User: How does an antibody grip a surface where water-loving carboxylates sit among small hydrophobic patches and exposed backbone? That is the problem at this site on biotinylated protein TB7.3 from Mycobacterium tuberculosis.

The target sequence is: AEDVRAEIVASVLEVVVNEGDQIDKGDVVVLLESMKMEIPVLAEAAGTVSKVAVSVGDVIQAGDLIAVIS

The starting antibody Fv is: VH: EVQLVQSGAEVKKPGASVKVSCKASGYTFTFYRMHWVRQAPGQGLEWIGYIMPYTGIATYARKFQGRVTMTADTSTSTVYMELSSLRSEDTAVYYCARQDKNYNRAFAYWGQGTLVTVSS VL: DVQVTQSPSSLSASVGDRVTITCRSSQSLTNSFGKKALSWYLHKPGKAPQLLIYEASTRASGVPDRFSGSGSGTDFTLTISSLQPEDFATYYCQQLLSKPLTFGQGTKVEIK

Modelled complex:
């Protein structure tokens, strides 16, 4: 299982996955914006997305949960 | 609107290579895998593999490992599939296709297809 | 690898007929979230495949009500309740659980 967490303060621009999706290592999970840069967040493991904890427009902090991959 | 536009038909001799392109528009190209699927005459659909344009990393079905190479050019939003050491059995229509999360990652978008004919 | 097998390979039918196509997989297609990783496509010569059904039973946008999907585990069915002239085509199921993302061999629906 993998907890996908923010590493920096960011706004969520796009959520690329839904709960129940089958994804692979290296798939983009969300697109974030921080300091006017777009930052894709990748899955580090293959699996099923069991939780999506963010929505487009959210402002999130370092350490905040984005998604869970089981 | 998502559009996938492929390069035109090719005629090749056995032993040659072919490179088919798929230009994408209407979405964030670099963040979505692009799949390739073929259909030989009288046969069903056969999955070849995919590339993740952001990373440039591709995954191939075992049958094609060693003969297929997929690449992406992010500046033109184009993926390429190159198939080498062509045989008559590689005669097929080749499609690019993209999964859509709103359809539980089913293949919702397809290119128009590229006929590759391998004949001596 | 997960294999999917369709039945029948071909059939002949008339406009208005009820048509049933089955797809059997070598493994359960229910993922750990409980979603069924099976889709159905329609394919006509010279055209790109068209998504009909995703998640085993949900129609894609714009797909007519006469198309329905059902099933779970390893056994899935596509039903066309009243066949129309534009429905003469080849139909494919596809498993989306694990790579390679295999298709069934196809079911050709022809005019009787």
């Amino acid at each position: 299982a993998e907890d996908v967490r923010a590493e920096i303060v960011a706004s969520v621009l796009e959520v690329v996955v839904n709960e129940g999706d089958q994804i692979d290592k290296g798939d983009v999970v969300v697109l974030l914006e921080s300091m006017k840069m777009e930052i894709p967040v990748l899955a580090e493991a293959a699996g099923t997305v069991s939780k999506v904890a963010v929505s487009v427009g959210d402002v999130i902090q370092a350490g905040d949960l984005i998604a869970v991959i089981s | 609107e998502v559009q996938l536009v492929q390069s035109g038909a090719e005629v090749k001799k056995p032993g040659a290579s072919v490179k088919v392109s798929c230009k994408a528009s209407g979405y964030t190209f670099t963040f979505y895998r692009m799949h390739w699927v073929r259909q030989a005459p009288g046969q069903g659909l056969e999955w070849i593999g995919y590339i993740m344009p952001y990373t440039g990393i591709a995954t191939y079905a075992r049958k094609f490992q060693g003969r297929v190479t997929m690449t992406a050019d992010t500046s033109t939003s184009t993926v390429y599939m190159e198939l080498s050491s062509l045989r008559s059995e590689d005669t097929a229509v080749y499609y690019c296709a993209r999964q859509d999360k709103n359809y539980n990652r089913a293949f919702a978008y397809w290119g128009q297809g590229t006929l590759v004919t391998v004949s001596s | 690898d997960v294999q999917v097998t369709q039945s029948p390979s071909s059939l002949s039918a008339s406009v208005g007929d009820r048509v049933t196509i089955t797809c059997r997989s070598s493994q359960s297609l229910t993922n750990s979230f409980g979603k069924k990783a099976l889709s159905w496509y329609l394919h006509k010569p010279g055209k790109a495949p068209q998504l009909l059904i995703y998640e085993a039973s949900t129609r894609a946008s714009g797909v007519p009500d006469r198309f329905s999907g059902s099933g779970s585990g390893t056994d899935f069915t596509l039903t066309i309740s009243s066949l129309q002239p534009e429905d003469f085509a080849t139909y494919y199921c596809q498993q989306l659980l694990s790579k390679p993302l295999t298709f069934g061999q196809g079911t050709k629906v022809e005019i009787k």

Expert: It has to replace the water it strips from polar groups while fitting the nonpolar ones. Every structure and outcome here reflects a computational prediction, and none is a laboratory measurement. HC and LC mark the antibody's heavy and light chains, residues without a prefix are the target's, and numbering is sequential along each chain.

At the start, HC R33 forms salt bridges with D24 and D27, LC K99 with D24, and HC R105 with D21. HC K101 lies along V15 to N18. HC F31, HC M52 and HC Y54 cover the patch of V28, L31, P40 and L42, while LC F33 rests against E19, G20 and S50.

User: Determine whether binding rises after HC R33→K/HC K101→R.

Expert: No, predicted binding stays about flat, so the start remains the running best. HC K33 keeps both aspartate salt bridges. HC R101 gains one with E14 but gives up the hydrogen bond to the V15 backbone, and HC R105 loses its bridge to D21. These changes may roughly cancel.

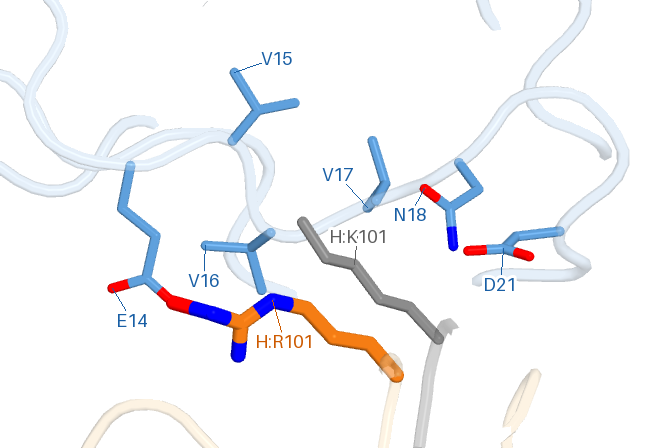
HC K101→R is shown beside E14 to N18 and D21, with the old side chain gray, the new one orange and target residues blue. Only one of the repeated predictions is pictured each time, with dashes for its possible hydrogen bonds; some don't hold up in repeat predictions, and the text doesn't count them.

User: Does binding survive HC K101→R/LC T58→N intact?

Expert: No, it is predicted to weaken. HC K101 originally hydrogen-bonds to V15 and N18, while LC T58 has no stable target contact. The variant cannot be placed reliably on the target, so its contacts offer no explanation.

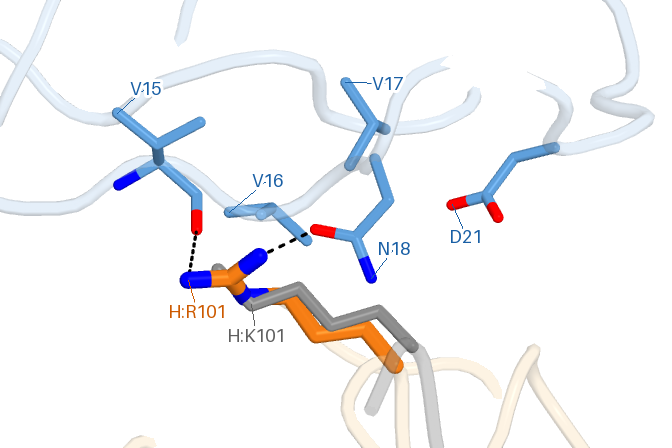
HC K101→R is shown with V15 to N18 and D21.

User: What is your best estimate of whether HC Y103→P strengthens, weakens or preserves binding?

Expert: It weakens binding, by this prediction. HC Y103 makes no lasting contact with the target, and the variant's pose is uncertain. Proline restricts the backbone and replaces a large ring, so it might disturb the CDR-H3 loop that carries HC K101 and HC R105.

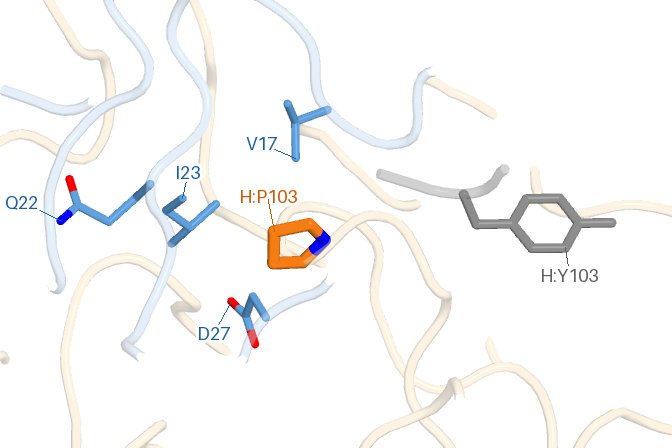
HC Y103→P is shown near V17, Q22, I23 and D27, with the old binder overlaid on the new pose.

User: What outcome would you anticipate from HC R33→K/LC L97→W?

Expert: Essentially no change in modelled binding. HC K33 again pairs with D24 and D27. LC W97 keeps the hydrogen bond to Q22, which uses the antibody's backbone and may therefore tolerate a larger side chain. The start is still the running best.

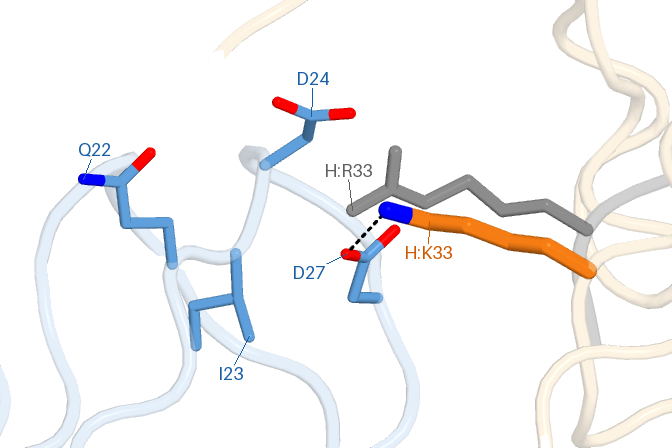
HC R33→K is shown with Q22, I23, D24 and D27.

User: What is the expected affinity change for HC R33→K/HC Q99→A?

Expert: An increase is expected, and this design becomes the running best. The lysine retains both salt bridges, and HC position 99 has no steady contact before or after. Since HC R33→K gives no gain with its earlier partners, the alanine may help indirectly, perhaps by letting the loops settle, though it could need the lysine to do so.

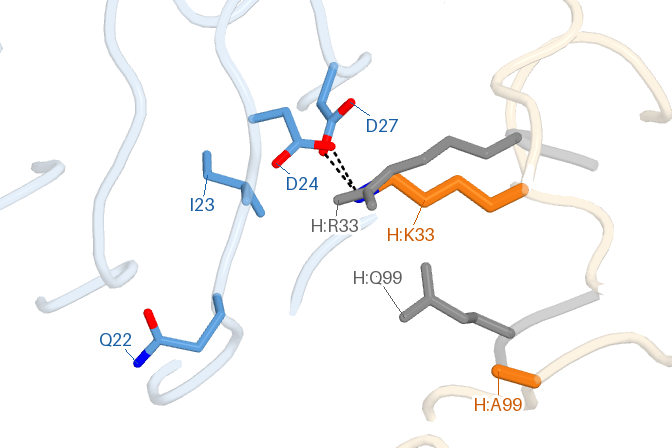
HC R33→K/HC Q99→A is shown near Q22, I23, D24 and D27.

User: Determine whether binding rises when HC Y32→L is added.

Expert: Yes, predicted binding rises, and the leucine is carried forward. The tyrosine hydrogen-bonds to E14 and lies against E14 and V16, whereas leucine only grazes V16. Meanwhile HC M52 regains contact with V28, and HC K101 with V17. A smaller side chain may let these residues seat better, and the lost bond may have scarcely repaid the cost of dehydrating a glutamate.

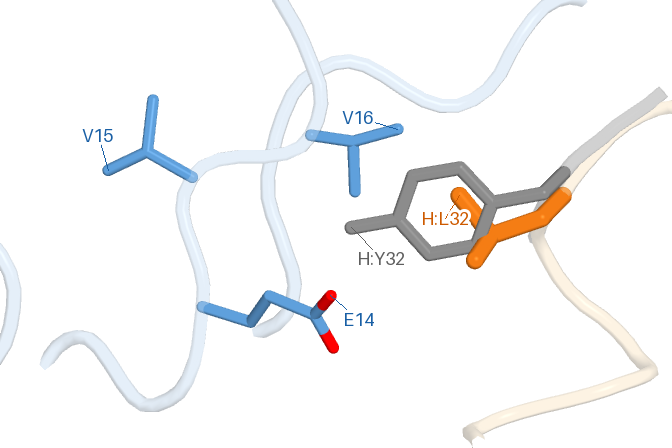
HC Y32→L is shown beside E14, V15 and V16.

User: Does binding survive HC L32→Y/HC K33→R/LC F33→Y intact?

Expert: No, it weakens in the prediction. HC Y32 recovers its bond to E14, and HC R33 bridges both aspartates where the running best's lysine reaches only D27. LC Y33 adds a hydrogen bond to E19. These added polar contacts do not explain the decline.

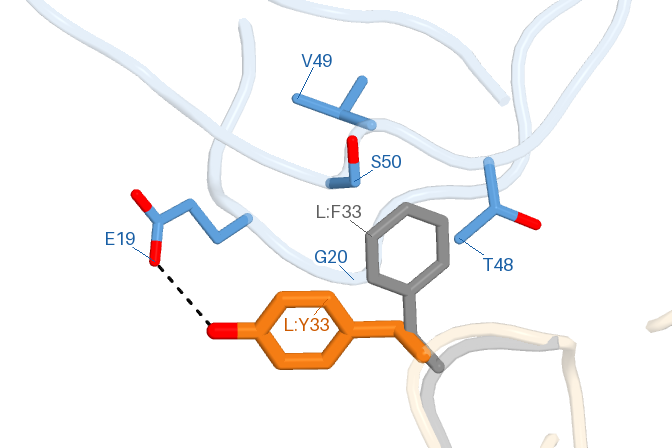
LC F33→Y is shown with E19, G20 and T48 to S50, with the old binder overlaid on the new pose.

User: Would you estimate that HC L32→Y/HC K33→R alone strengthens, weakens or preserves binding?

Expert: It weakens binding greatly, by the computed estimate. The E14 bond and D24 bridge return, and the arginine also bonds to the Q22 backbone. The bulkier pair may fit poorly in ways these contacts do not reveal. The previous design's milder loss suggests that LC F33→Y offsets some of the damage.

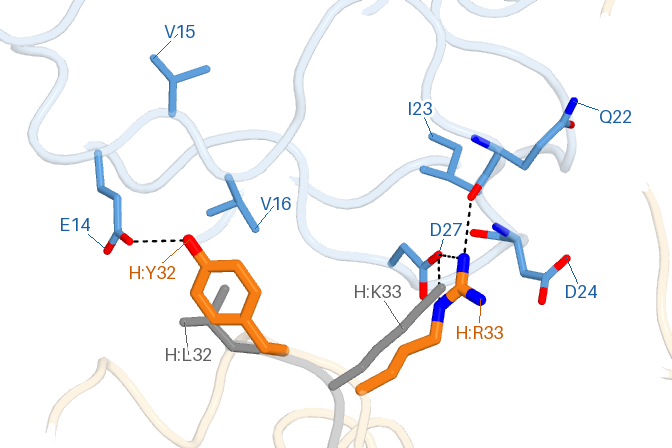
HC L32→Y/HC K33→R is shown with E14 to V16, Q22 to D24 and D27.

User: If you tried HC T55→Y, what would you anticipate?

Expert: A large decline in predicted binding. The threonine only brushes G26. Tyrosine hydrogen-bonds to the G26 backbone and presses against G26 and L42, while HC Y54 loses its own contact with L42. The new ring may crowd its neighbour at the edge of the hydrophobic patch.

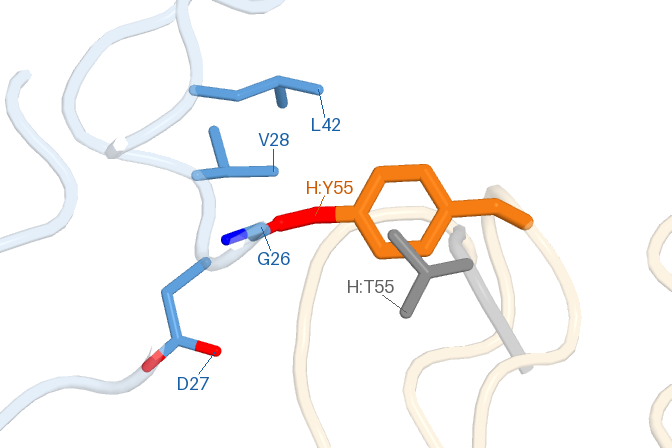
HC T55→Y is shown with G26, D27, V28 and L42.

User: What affinity change is expected for LC N31→D/LC F33→Y?

Expert: None to speak of is predicted, and neither mutation is kept. LC D31, like the asparagine, makes only glancing contact. LC Y33 keeps a ring against E19, G20 and S50 and adds a hydrogen bond to E19. Either aromatic residue seems acceptable there.

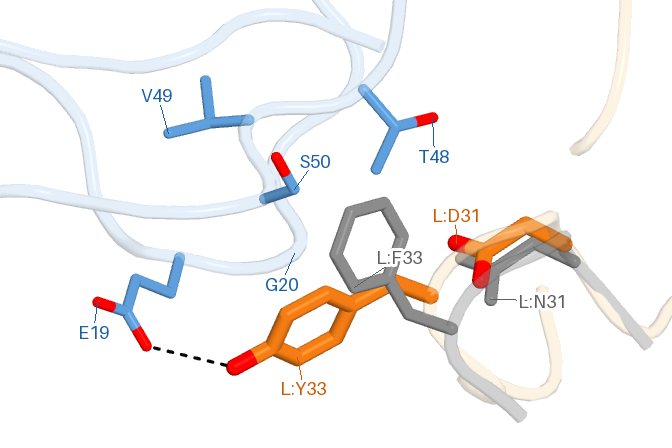
LC N31→D/LC F33→Y is shown near E19, G20 and T48 to S50, with the old binder overlaid on the new pose.

User: Determine whether binding rises after HC K33→R/LC T58→N.

Expert: No, modelled binding falls sharply. The D27 salt bridge persists and LC position 58 still has no stable contact, but HC K101 loses its bond to V15 and its packing against V17 and N18. That looser hold may account for the drop. Both mutations occur in other weakened designs, so neither can take the blame alone.

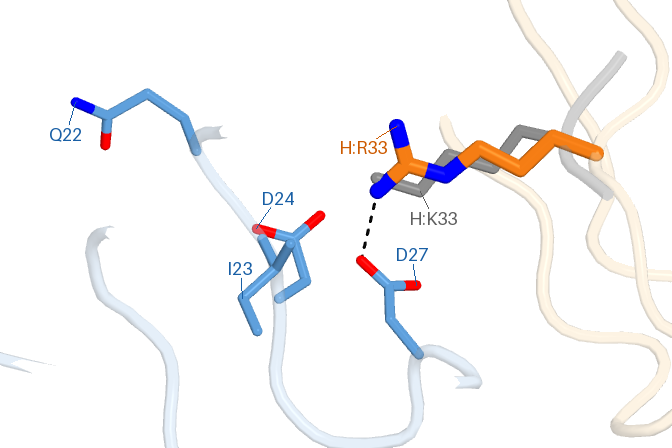
HC K33→R is shown with Q22, I23, D24 and D27.

User: Does binding survive HC K101→Q intact?

Expert: No, it is expected to weaken. Glutamine keeps the hydrogen bonds to V15 and N18 and adds one to E14, but packs only against V16, whereas lysine lies along all of V15 to N18. Lysine's long methylene chain and positive charge probably suit this valine-rich stretch of an acidic surface better.

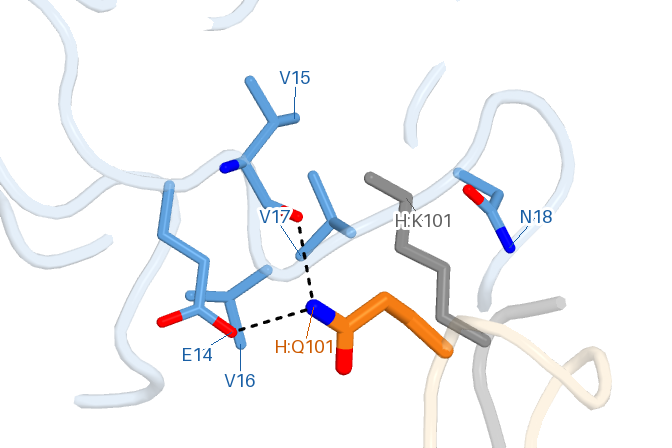
HC K101→Q is shown along E14 to N18.

User: Could you estimate whether HC T59→S/LC N31→T/LC F33→N strengthens, weakens or preserves binding?

Expert: It weakens binding, as modelled. HC S59 loses a faint contact with D24, and LC T31 still just skims G20. LC N33 bonds to the E19 backbone but gives up the ring's packing against E19, V49 and S50. Lost aromatic coverage is a plausible cause, though the mutations are not separated.

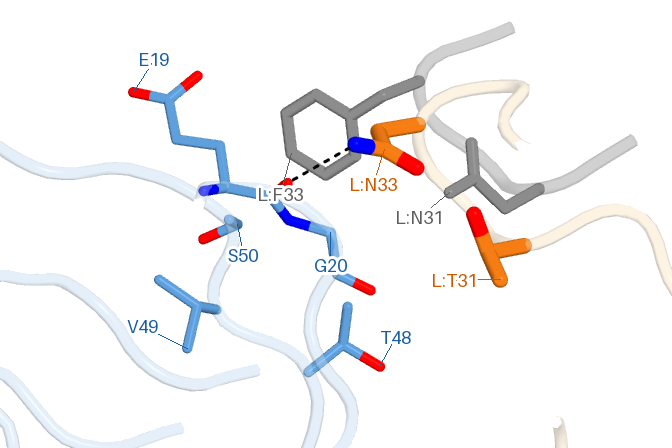
LC N31→T/LC F33→N is shown with E19, G20 and T48 to S50.

User: What would you anticipate with HC T59→H/HC K101→W?

Expert: A decline in computed binding. HC H59 loses the light touch on D24. HC W101 rests on V16 alone, without the lysine's hydrogen bonds to V15 and N18. A rigid ring may follow this stretch poorly, although the histidine could also contribute.

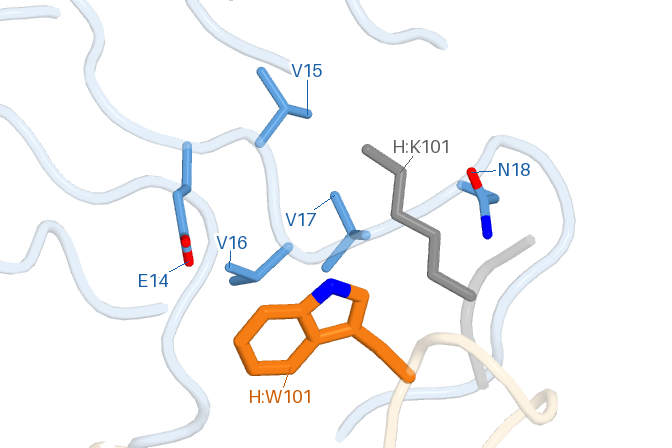
HC K101→W is shown along E14 to N18.

User: What is the expected affinity change for HC A58→T/HC N102→R/LC K99→S?

Expert: A predicted increase, and all three mutations join the running best. HC position 58 has no steady contact either way, HC R102 newly grazes N18, and LC S99 trades the D24 salt bridge for a slight touch. Elsewhere, LC N31 gains hydrogen bonds to Q22 and the G20 backbone. The light chain may be seated better, but no single mutation can be credited.

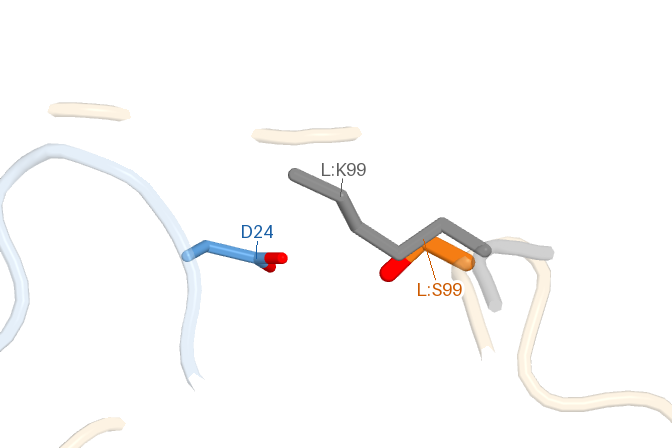
LC K99→S is shown beside D24, with the old binder overlaid on the new pose.

User: Determine whether binding rises after HC Y54→K.

Expert: No, it is predicted to fall. The tyrosine lies against P40, while lysine finds no lasting partner. HC F31 also loses P40, and HC M52 loses V28. Aromatic rings pack well against proline, and a positive charge seems a poor substitute on this nonpolar patch.

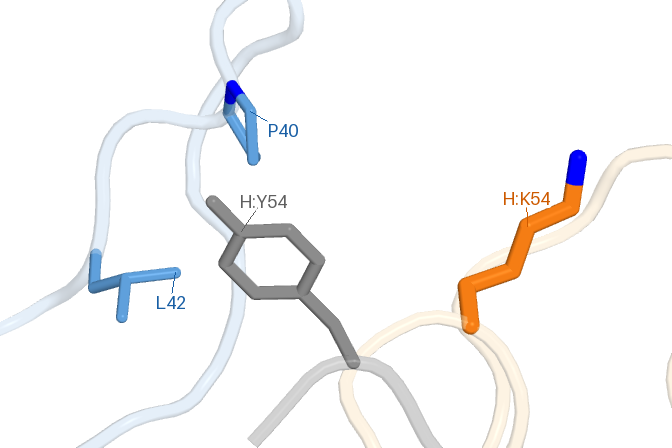
HC Y54→K is shown with P40 and L42.

User: Does binding survive LC L97→Q intact?

Expert: No, modelled binding weakens. The leucine packs against Q22 and bonds to it through its own backbone, whereas glutamine hardly reaches it. LC N31 loses its Q22 bond too. Since tryptophan keeps the backbone bond in an earlier design, a hydrophobic side chain may help hold this loop in place.

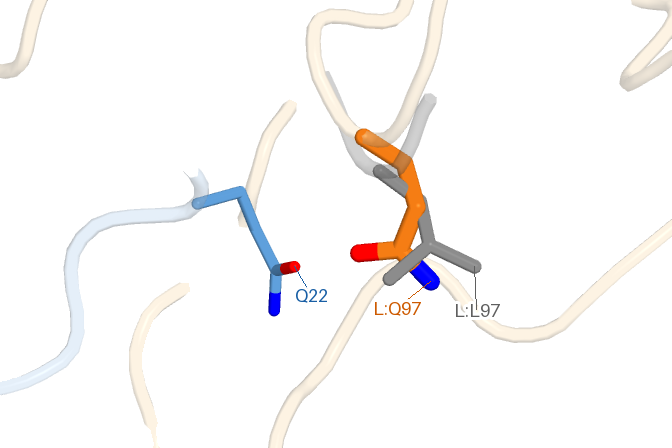
LC L97→Q is shown beside Q22.

User: Does HC A99→G/HC K101→R/LC S32→D strengthen, weaken or preserve binding, by your best estimate?

Expert: It weakens binding, by this prediction. HC R101 gains a salt bridge to E14 and a bond to the V16 backbone but stops packing against V17 and N18. LC D32 bonds to T48, now through its backbone, and also reaches S70. HC G99, like alanine, has no steady contact. Lost packing or a more flexible loop could outweigh the new bonds, but the cause is unresolved.

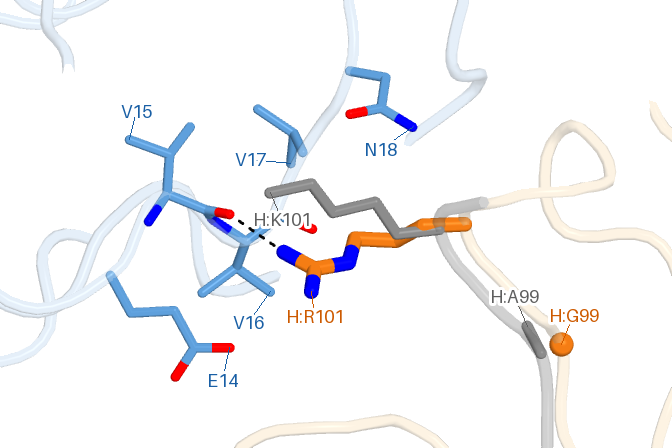
HC A99→G/HC K101→R is shown near E14 to N18.

User: Which design is best overall?

Expert: It is the one carrying HC Y32→L/HC R33→K/HC A58→T/HC Q99→A/HC N102→R/LC K99→S. It is predicted to bind far better than the start, with moderate confidence in the modelled interface.

Its sequence is: VH: EVQLVQSGAEVKKPGASVKVSCKASGYTFTFLKMHWVRQAPGQGLEWIGYIMPYTGITTYARKFQGRVTMTADTSTSTVYMELSSLRSEDTAVYYCARADKRYNRAFAYWGQGTLVTVSS VL: DVQVTQSPSSLSASVGDRVTITCRSSQSLTNSFGKKALSWYLHKPGKAPQLLIYEASTRASGVPDRFSGSGSGTDFTLTISSLQPEDFATYYCQQLLSSPLTFGQGTKVEIK

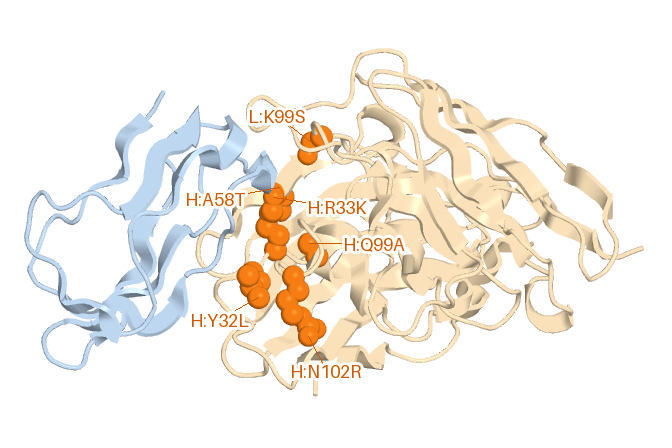
The final complex is shown with the target pale blue, the binder pale orange and side chains that differ from the start as orange spheres.

User: What does this target want from a binder?

Expert: The predictions favor positive charge in particular places: HC K33 at D24 and D27, HC R105 at D21, and HC K101 along V15 to N18, where no design with a replacement improves. The hydrophobic patch is covered by HC F31, HC M52 and an aromatic HC Y54. On the light chain, they favor a ring at LC position 33 over E19, G20 and S50, and a hydrophobic residue at LC position 97 beside Q22. Hydrogen bonds from HC Y50, LC N31, LC S32 and LC K35 complete the interface.

Around these contacts, they favor leucine over tyrosine at HC position 32 and threonine over tyrosine at HC position 55. HC K33 with HC A99, and HC T58 with HC R102 and LC S99, are supported as groups.

They disfavor proline at HC position 103, lysine at HC position 54, glutamine at HC position 101 or LC position 97, and the combinations that restore HC R33. An extra hydrogen bond or salt bridge is not reason enough to keep a mutation, since several designs gain one while their predicted binding falls.